# Designing a nanobody against a Cellulomonas anti-sigma factor antagonist

The target is an anti-sigma factor antagonist from Cellulomonas.

Target sequence: MTAQRTTSFTQAVHDRAVVVHAHGELDVSGAPAFRQALQDAVAAGRPQVVVDLAEVTFLDSAGLSVVFGAQRMLPVSQSMVLANVPERMRRMLRLAAVESVVEVHGPGDPQPWLDGS

Starting nanobody, numbered sequentially along the chain: QVQLVESGGGSVQAGGSLRLSCAASGKTSSINVFGWFRQAPGKEREGVAALITLFDYPYYADSVKGRFTVSLDNAKNTVYLQMNSLKPEDTALYYCAARDVDSESRRGFSKFDYWGQGTQVTVSA

This is the structural model for those sequences.
């Protein structure tokens, strides 16, 4: 039996942001854990919720639905950022109009949300 | 390269319903967002609803949430705005708009590449 690759999430809390480090596949199987990770990040109460996609290997409509759902439920005092978005995902994010509702950054872009941790 | 033609406007009494249609033609396969806007006399144009086409995912202005529904019929390339429980404050010229996936992205749903001519909705008390 081949070991099943699992989606995982870790959280880093900073002064003005909570960073959710996503790993693996953000699809139907990973969606419940992703949703929980974003709920926990929102509950930490920082102005920004940052979703770090550097180690994400696959993202589809199920994963994007989690992002849209979390953004829709954000308190007015918070905003959402997708960080370290791999280039291979940029076209799908553009087709889904993600930049209309969340800030999107590529690898190597400035990360001002880490200042003043 | 994309033309948008609205229809379905008219006059109705408060509490009534109307359904607006927006027929899209031309190179519609690259459209990633449709929007509905309105402009009342003497006011700035405001967004009413937006629909992300890839996932059929809607956004609404707070003033219309729960009363208006945006939808897309892909086979007809037609976007609808179902307006229920209409109020006199909903009186405006309503515009359909579309955004090309290749246009410069912006936060929010305020910038669109293609616009219809508008259809008048009048709600009497």
């Amino acid at each position: 039996m081949t070991a099943q690759r699992t989606t995982s999430f870790t959280q880093a809390v900073h002064d003005r942001a909570v960073v959710v480090h996503a790993h693996g596949e953000l699809d139907v199987s990973g969606a419940p854990a992703f949703r929980q990770a974003l709920q926990d990040a929102v509950a930490a109460g920082r102005p920004q919720v940052v979703v770090d996609l550097a180690e994400v290997t696959f993202l589809d409509s199920a994963g994007l639905s989690v992002v849209f759902g979390a953004q829709r439920m954000l308190p007015v005092s918070q905003s959402m950022v997708l960080a370290n978005v791999p280039e291979r995902m940029r076209r799908m994010l553009r087709l889904a109009a993600v930049e209309s509702v969340v800030e999107v950054h590529g690898p190597g872009d400035p990360q001002p949300w880490l200042d003043g941790s | 390269q994309v033309q948008l033609v609205e229809s379905g406007g008219g006059s109705v009494q408060a509490g009534g319903s109307l359904r607006l249609s927006c027929a899209a033609s031309g190179k519609t396969s690259s459209i990633n967002v449709f929007g509905w806007f309105r402009q009342a006399p003497g006011k700035e144009r405001e967004g009413v609803a937006a629909l992300i086409t890839l996932f059929d995912y809607p956004y609404y202005a707070d003033s219309v949430k729960g009363r208006f529904t945006v939808s897309l019929d892909n086979a007809k390339n037609t976007v609808y705005l179902q307006m229920n429980s209409l109020k006199p404050e909903d009186t405006a010229l309503y515009y359909c708009a579309a955004r090309d996936v290749d246009s410069e992205s912006r936060r929010g749903f305020s910038k669109f590449d293609y616009w219809g001519q508008g259809t008048q909705v009048t709600v009497s008390a």

All structures and binding outcomes here are computed predictions, not measurements.

## Mutant 1: asparagine 32 to tyrosine

Changing asparagine 32 to tyrosine severely compromises predicted affinity. Asn32, in the binder's CDR1, hydrogen-bonds to the backbone of target Arg94, whereas the mutant cannot be placed reliably on the target. A long aromatic side chain probably cannot reproduce the small amide's close approach. The starting design remains the incumbent, the best so far, on which each mutant is built and against which it is judged.

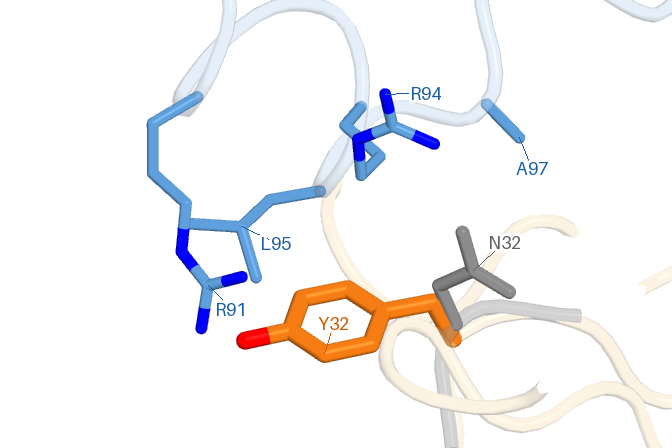
Asparagine 32 to tyrosine, overlaid on the earlier pose near target Arg91, Arg94, Leu95 and Ala97, with the old side chain gray, the new one orange and target residues blue. Only one of the repeated predictions is pictured each time, with dashes for its possible hydrogen bonds; only those that persist from model to model count as bonds in the text.

## Mutant 2: glycine 108 to histidine

Modelled against the target, glycine 108 to histidine gains affinity and becomes the incumbent. This CDR3 position keeps its backbone-to-backbone hydrogen bond with target Ser100, and the new contacts appear in CDR2: Ile52 meets target Val101, Phe55 meets Ser65, and Tyr57 meets Gln71.

CDR3 gives up Asp102's salt bridge to target Arg91, along with the packing of binder Val101 on Arg94 and Phe109 on Ser100. Replacing a flexible glycine may restrain the loop and seat CDR2 better.

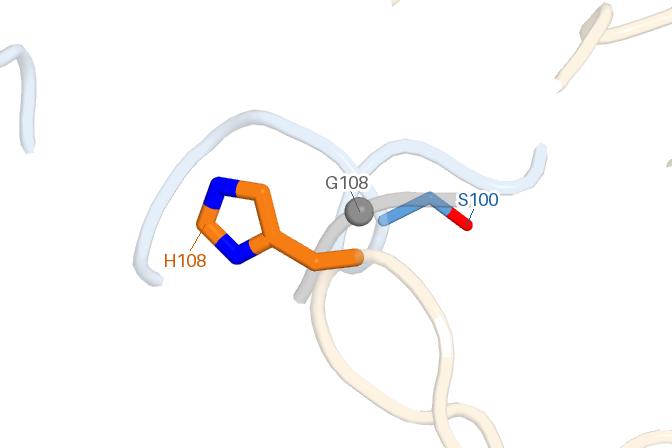
Glycine 108 to histidine, beside target Ser100.

## Mutant 3: serine 105 to proline

The serine 105 to proline mutant is expected to lose affinity and is dropped. Ser105 in CDR3 only grazes target Arg94 and Glu99, yet with proline the binding mode becomes uncertain. Proline restricts the backbone, perhaps in a way this version of the loop accommodates poorly.

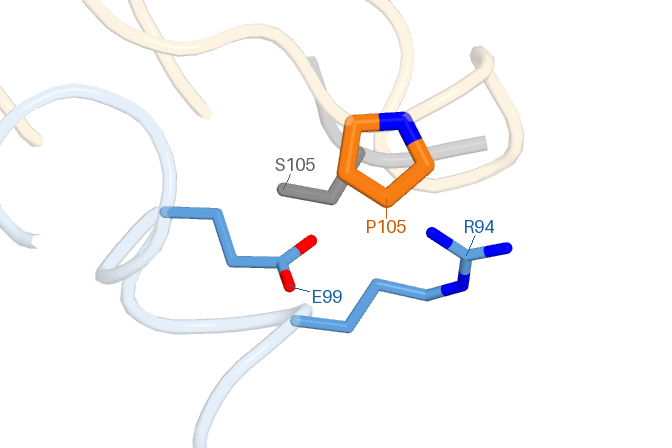
Serine 105 to proline, near target Arg94 and Glu99.

## Mutant 4: isoleucine 52 to leucine, arginine 107 to serine

With isoleucine 52 to leucine and arginine 107 to serine, predicted affinity falls, so neither is kept. Leu52 retains target Phe68, Ala97 and Val101 but loses Ser100. In CDR3, Ser107 still brushes target Glu99 and Ser100, though no longer Glu103.

Binder Asn32, Leu54 and Val101 pick up target Ala97, Leu95 and Arg94, respectively, while Phe55, Tyr57 and Tyr59 let go of Ser65, Gln71 and Ser100. That looks like a poor trade for the CDR2 aromatics, but either change could be responsible.

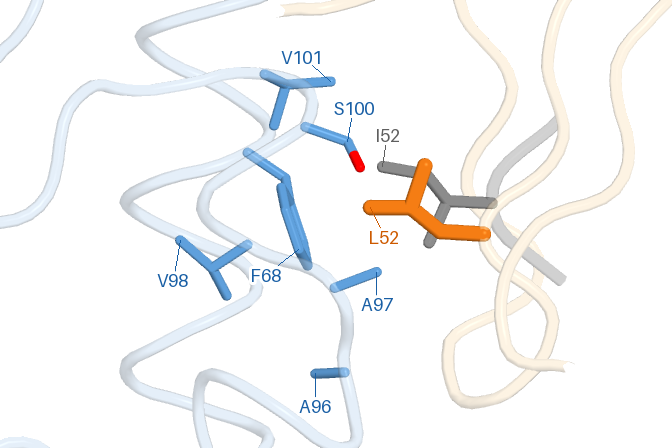
Isoleucine 52 to leucine, among target Phe68, Ala97, Ser100 and Val101.

## Mutant 5: valine 33 to methionine

Valine 33 to methionine shows a large computed loss of affinity and is discarded. Val33 in CDR1 lies just within reach of target Ala97 and Ser100, and the mutant has no dependable pose. There may be too little room for a longer side chain.

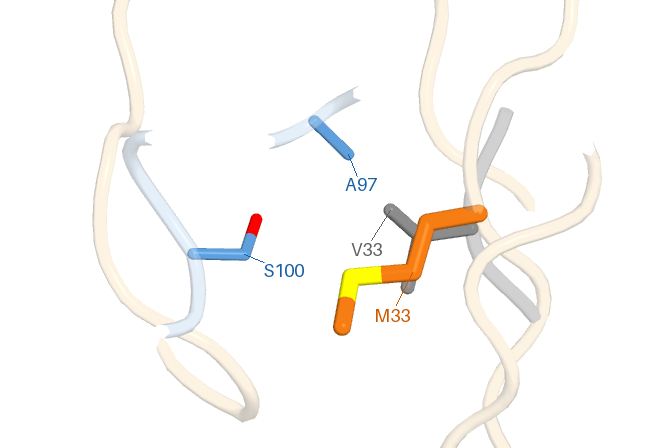
Valine 33 to methionine, near target Ala97 and Ser100.

## Mutant 6: asparagine 32 to phenylalanine, histidine 108 to threonine

Pairing asparagine 32 to phenylalanine with histidine 108 to threonine should weaken binding greatly, by prediction, and the incumbent stands. The original residues hydrogen-bond to the backbones of target Arg94 and Ser100, respectively; the mutant finds no settled orientation. Phenylalanine's side chain cannot hydrogen-bond, which echoes the tyrosine result, but threonine may contribute too.

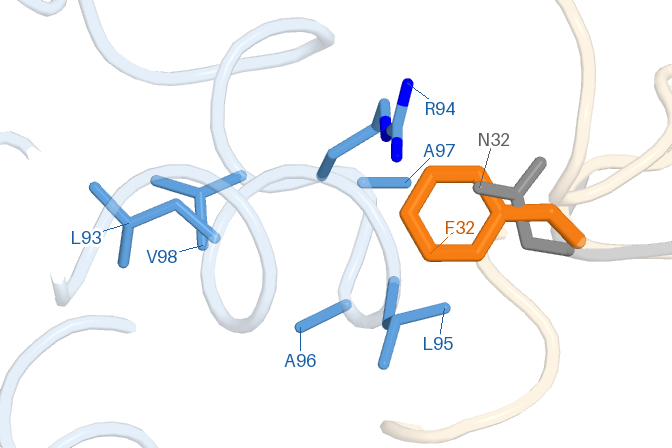
Asparagine 32 to phenylalanine, overlaid on the earlier pose near target Arg94, Leu95, Ala96 and Ala97.

## Mutant 7: tyrosine 57 to tryptophan, arginine 107 to lysine

For tyrosine 57 to tryptophan with arginine 107 to lysine, predicted affinity is badly compromised, and both are dropped. Tyr57 rests against target Phe68, Gln71, Arg72 and Val101, while Arg107 is peripheral. The mutant's placement is unreliable. Lysine preserves the charge, so I suspect the bulkier indole, though the changes are not separated.

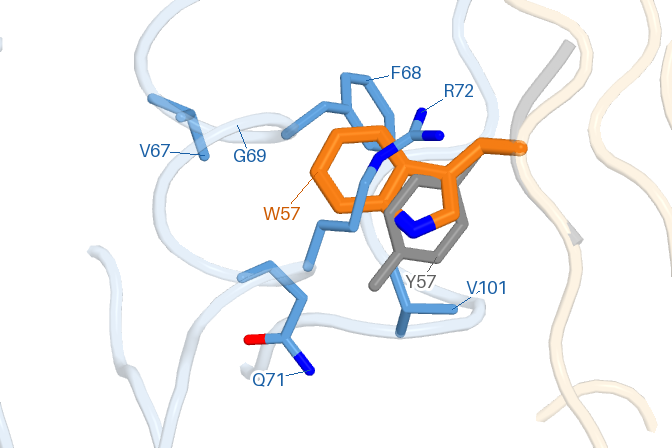
Tyrosine 57 to tryptophan, overlaid on the earlier pose near target Phe68, Gln71, Arg72 and Val101.

## Mutant 8: valine 101 to alanine

In the model, the binder's valine 101 to alanine brings a large loss of affinity and is not retained. This CDR3 valine lies against target Leu95, and with alanine no convincing complex emerges. Trimming it may remove hydrophobic support that the loop needs in this sequence context.

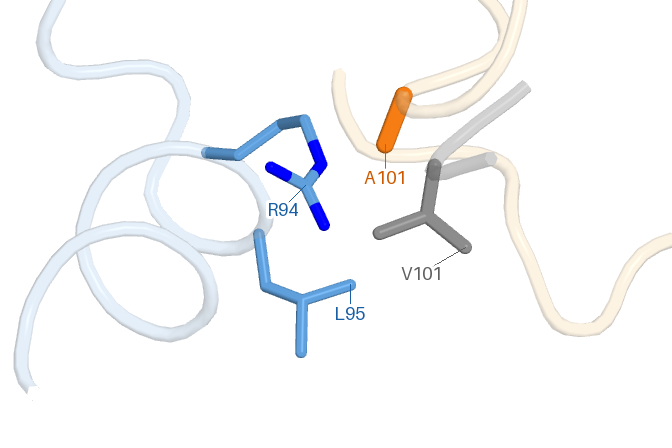
Binder valine 101 to alanine, near target Arg94 and Leu95.

## Mutant 9: phenylalanine 55 to isoleucine

The phenylalanine 55 to isoleucine mutant is predicted to bind far more weakly and is set aside. Phe55 covers target Ser61, Leu64, Ser65, Phe68 and Ala96, all helical residues, whereas the mutant has no well-defined pose. Hydrophobicity alone seems insufficient: a short, branched side chain probably cannot fill the space of a flat ring.

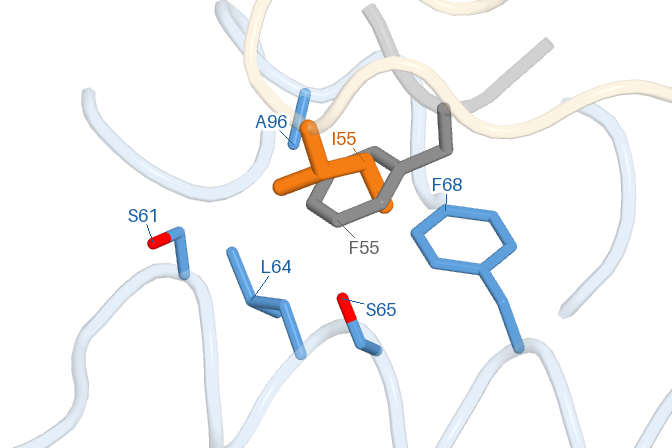
Phenylalanine 55 to isoleucine, among target Ser61, Leu64, Ser65, Phe68 and Ala96.

## Mutant 10: isoleucine 52 to valine, tyrosine 59 to tryptophan

Isoleucine 52 to valine with tyrosine 59 to tryptophan sharply lowers computed affinity, leaving the incumbent in place. Both original CDR2 residues contact target Ser100 and Val101, and Ile52 also reaches Phe68 and Ala97. The mutant cannot be positioned with confidence. Valine could leave a gap, or tryptophan could crowd the shared surface.

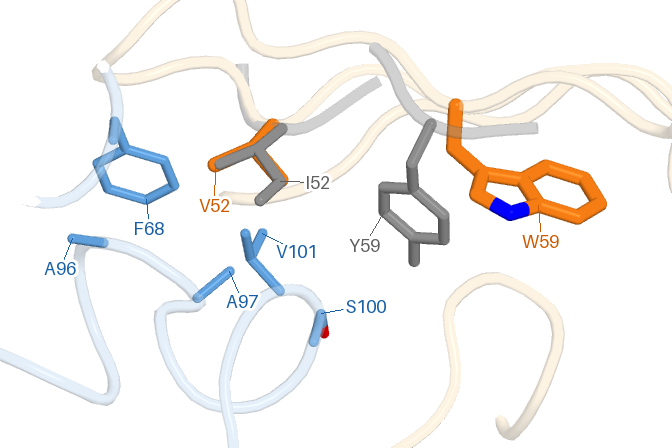
Isoleucine 52 to valine and tyrosine 59 to tryptophan, near target Phe68, Ala97, Ser100 and Val101.

## Mutant 11: phenylalanine 55 to tyrosine, tyrosine 59 to alanine

Phenylalanine 55 to tyrosine plus tyrosine 59 to alanine gives a steep predicted loss of affinity and is rejected. No reliable interface forms. The added hydroxyl may fit poorly near target Leu64 and Ala96, while alanine removes the ring that covers target Ser100 and Val101. Either might suffice.

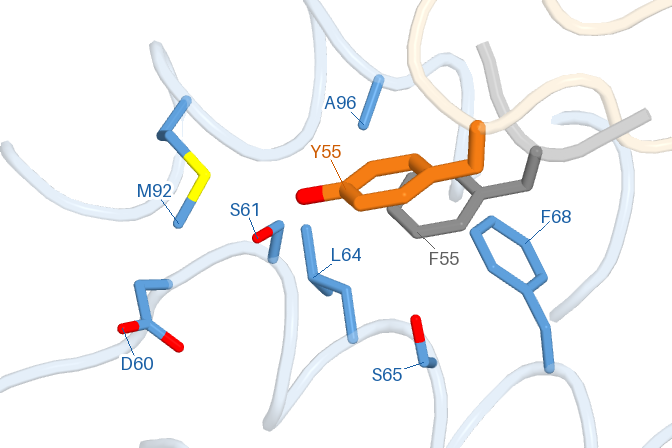
Phenylalanine 55 to tyrosine, near target Ser61, Leu64, Phe68 and Ala96.

## Mutant 12: aspartate 56 to glutamate, tyrosine 57 to histidine

The mutant with aspartate 56 to glutamate and tyrosine 57 to histidine is expected to lose much affinity and goes no further. Asp56 in CDR2 only skims target Arg72, whereas Tyr57 packs broadly beside it. The mutant's pose is indeterminate. A smaller, more polar ring may cover target Phe68 and Val101 poorly, although glutamate cannot be excluded.

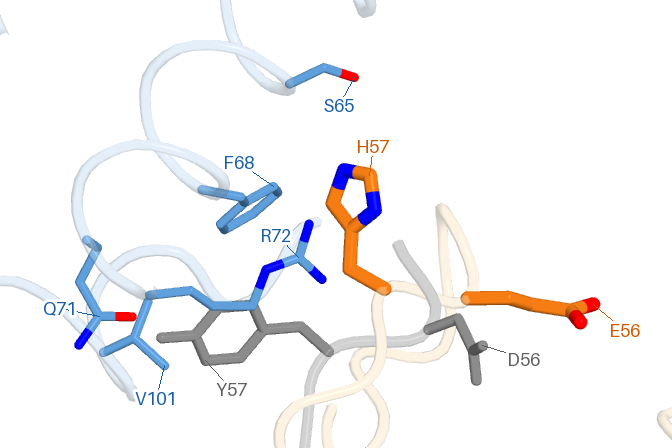
Aspartate 56 to glutamate and tyrosine 57 to histidine, near target Phe68, Gln71, Arg72 and Val101.

## Mutant 13: tyrosine 57 to proline, valine 101 to alanine

Predicted affinity for tyrosine 57 to proline with valine 101 to alanine is far lower, and neither is adopted. No trustworthy pose remains. Proline removes the ring from target Phe68 and constrains CDR2, but the alanine facing target Leu95 already costs heavily on this incumbent, so proline's share is unknown.

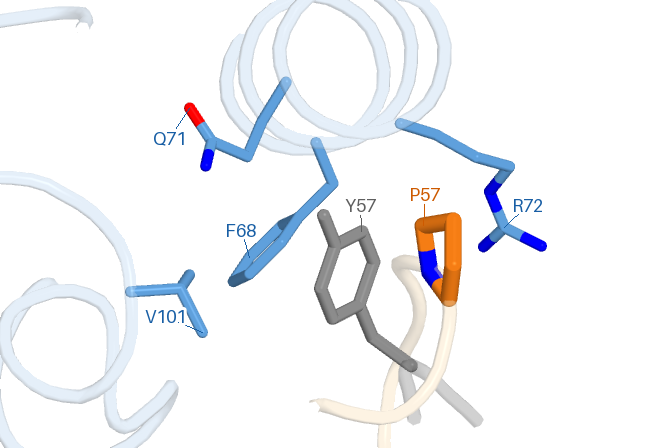
Tyrosine 57 to proline, overlaid on the earlier pose near target Phe68, Gln71, Arg72 and Val101.

## Mutant 14: phenylalanine 34 to leucine, lysine 111 to glycine

Phenylalanine 34 to leucine with lysine 111 to glycine gains computed affinity, and both join the incumbent. Neither position, in CDR1 and CDR3 respectively, holds a steady target contact before or after. The only addition is binder Asn32 settling against target Ala97, which also occurs in mutant 4 without a net benefit. The contacts therefore explain little; the pair may act indirectly, through loop shape.

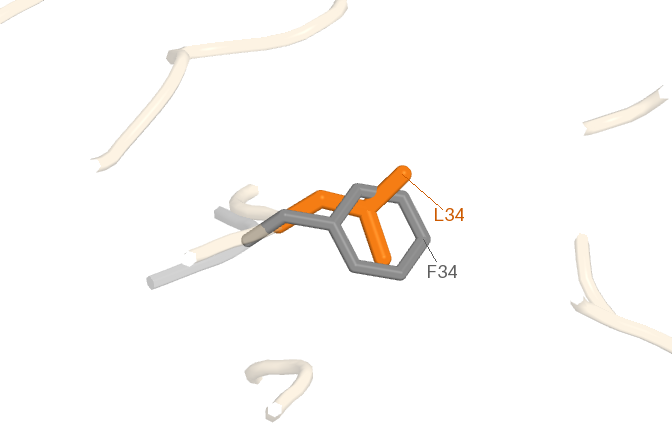
Phenylalanine 34 to leucine, with no target residue close enough to be drawn.

## Mutant 15: tyrosine 57 to glutamate

The tyrosine 57 to glutamate mutant is predicted to lose a great deal of affinity and is dropped. Tyrosine's contacts with target Phe68, Gln71, Arg72 and Val101 give way to an uncertain pose. A carboxylate might in principle pair with Arg72, but it makes a poor cover for the hydrophobic neighbours. This single change suggests that the ring's packing matters more than complementary charge.

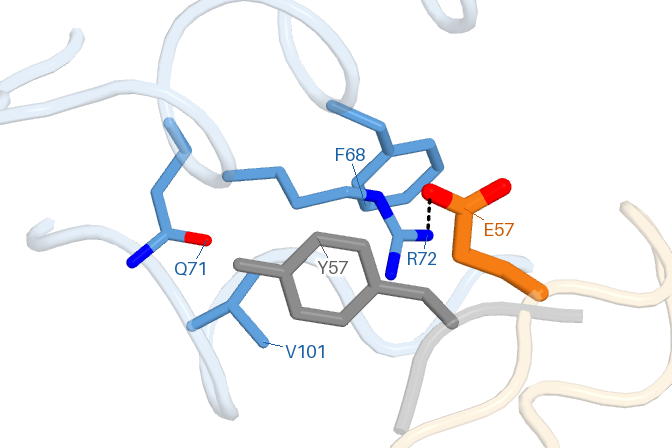
Tyrosine 57 to glutamate, near target Phe68, Gln71, Arg72 and Val101.

## Mutant 16: valine 101 to alanine, serine 105 to proline

Together, valine 101 to alanine and serine 105 to proline improve predicted affinity and make the new incumbent. Binder Ala101 keeps the contact with target Leu95, and Pro105 lies against target Glu99, where serine had no steady partner.

Each change loses on its own in mutants 3 and 8, but those lack Leu34 and Gly111. The two may compensate for each other, or the newer background may allow a CDR3 shape that suits them; these mutants cannot distinguish the explanations.

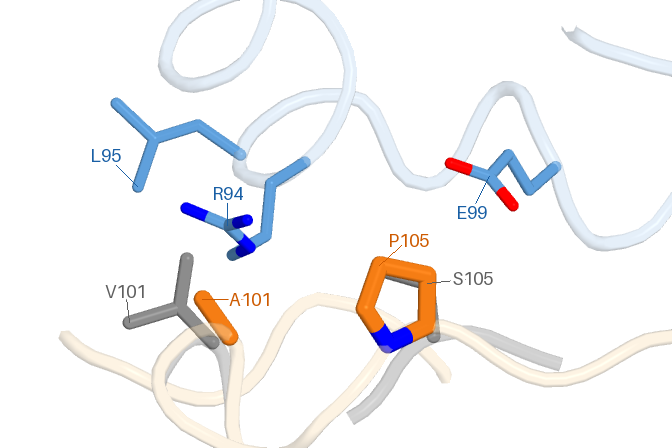
Binder valine 101 to alanine and serine 105 to proline, near target Arg94, Leu95 and Glu99.

## Mutant 17: arginine 99 to tyrosine, serine 103 to glutamate

Arginine 99 to tyrosine with serine 103 to glutamate produces a large modelled loss of affinity, and the incumbent holds. In CDR3, Arg99 hydrogen-bonds to target Ser100, and Ser103 lightly contacts target Arg94. The mutant has no secure placement. Tyrosine may be unable to reproduce arginine's hydrogen bond, though the new negative charge could also disturb the loop.

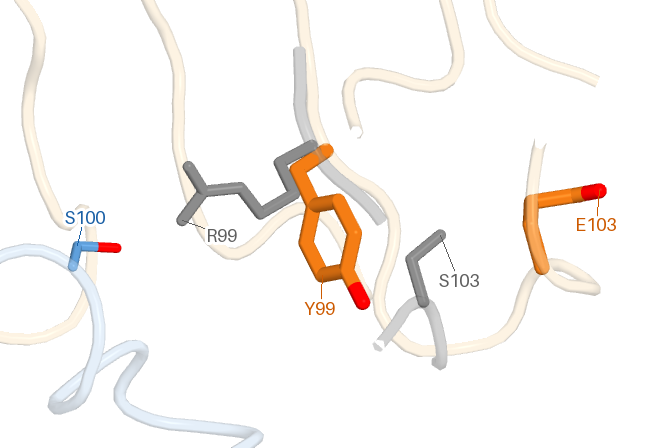
Arginine 99 to tyrosine and serine 103 to glutamate, overlaid on the earlier pose near target Ser100.

## Mutant 18: valine 33 to serine, tyrosine 57 to methionine

The mutant combining valine 33 to serine and tyrosine 57 to methionine is expected to bind much more weakly and is not kept. Ser33 grazes target Ala97 and Ser100 as valine does. Met57 keeps target Phe68, Gln71 and Arg72 but misses Val101. A flexible chain may be a poor substitute for the ring, or serine may support CDR1 less well; the modest contact difference does not fully explain so large a loss.

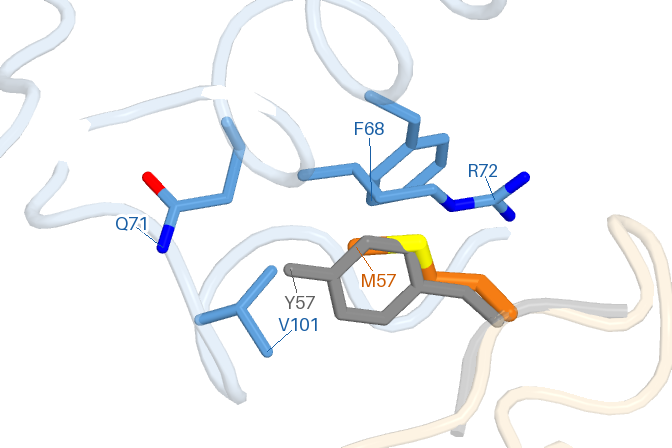
Tyrosine 57 to methionine, near target Phe68, Gln71, Arg72 and Val101.

## The resulting design and what the target wants

The best design is mutant 16, which carries Leu34, Ala101, Pro105, His108 and Gly111. It has a confidently modelled interface and is predicted to bind far better than the starting nanobody.

Final sequence: QVQLVESGGGSVQAGGSLRLSCAASGKTSSINVLGWFRQAPGKEREGVAALITLFDYPYYADSVKGRFTVSLDNAKNTVYLQMNSLKPEDTALYYCAARDADSEPRRHFSGFDYWGQGTQVTVSA

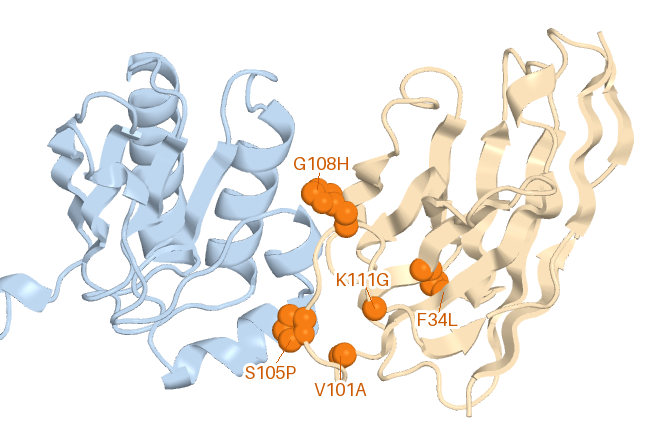
The whole final complex, with the target pale blue, the binder pale orange and side chains that differ from the start as orange spheres.

The predictions favor a closely fitted, hydrophobic CDR2 against the target's helices. Phe55 supplies a flat ring over target Ser61, Leu64, Ser65, Phe68 and Ala96, and Tyr57 spans target Phe68, Gln71, Arg72 and Val101. Ile52 provides a branched aliphatic contact with target Phe68, Ala97 and Val101, and Tyr59 a ring over Ser100 and Val101. Every mutant altering these positions fares worse, although only isoleucine at 55 and glutamate at 57 are tested alone.

Around that core, the predictions favor preserving the hydrogen bonds: the small amide of Asn32 to the backbone of target Arg94, and both Arg99 and the backbone of His108 to target Ser100. They argue against aromatics at binder position 32 and a longer side chain at 33, while the salt bridge to target Arg91 appears dispensable.

The predicted gains come from CDR3 and from positions off the interface. Histidine is favored over glycine at 108. Compact Ala101 against target Leu95 and rigid Pro105 against target Glu99 are favored as a pair, alongside Leu34 and Gly111, and neither should be assumed to help without that context.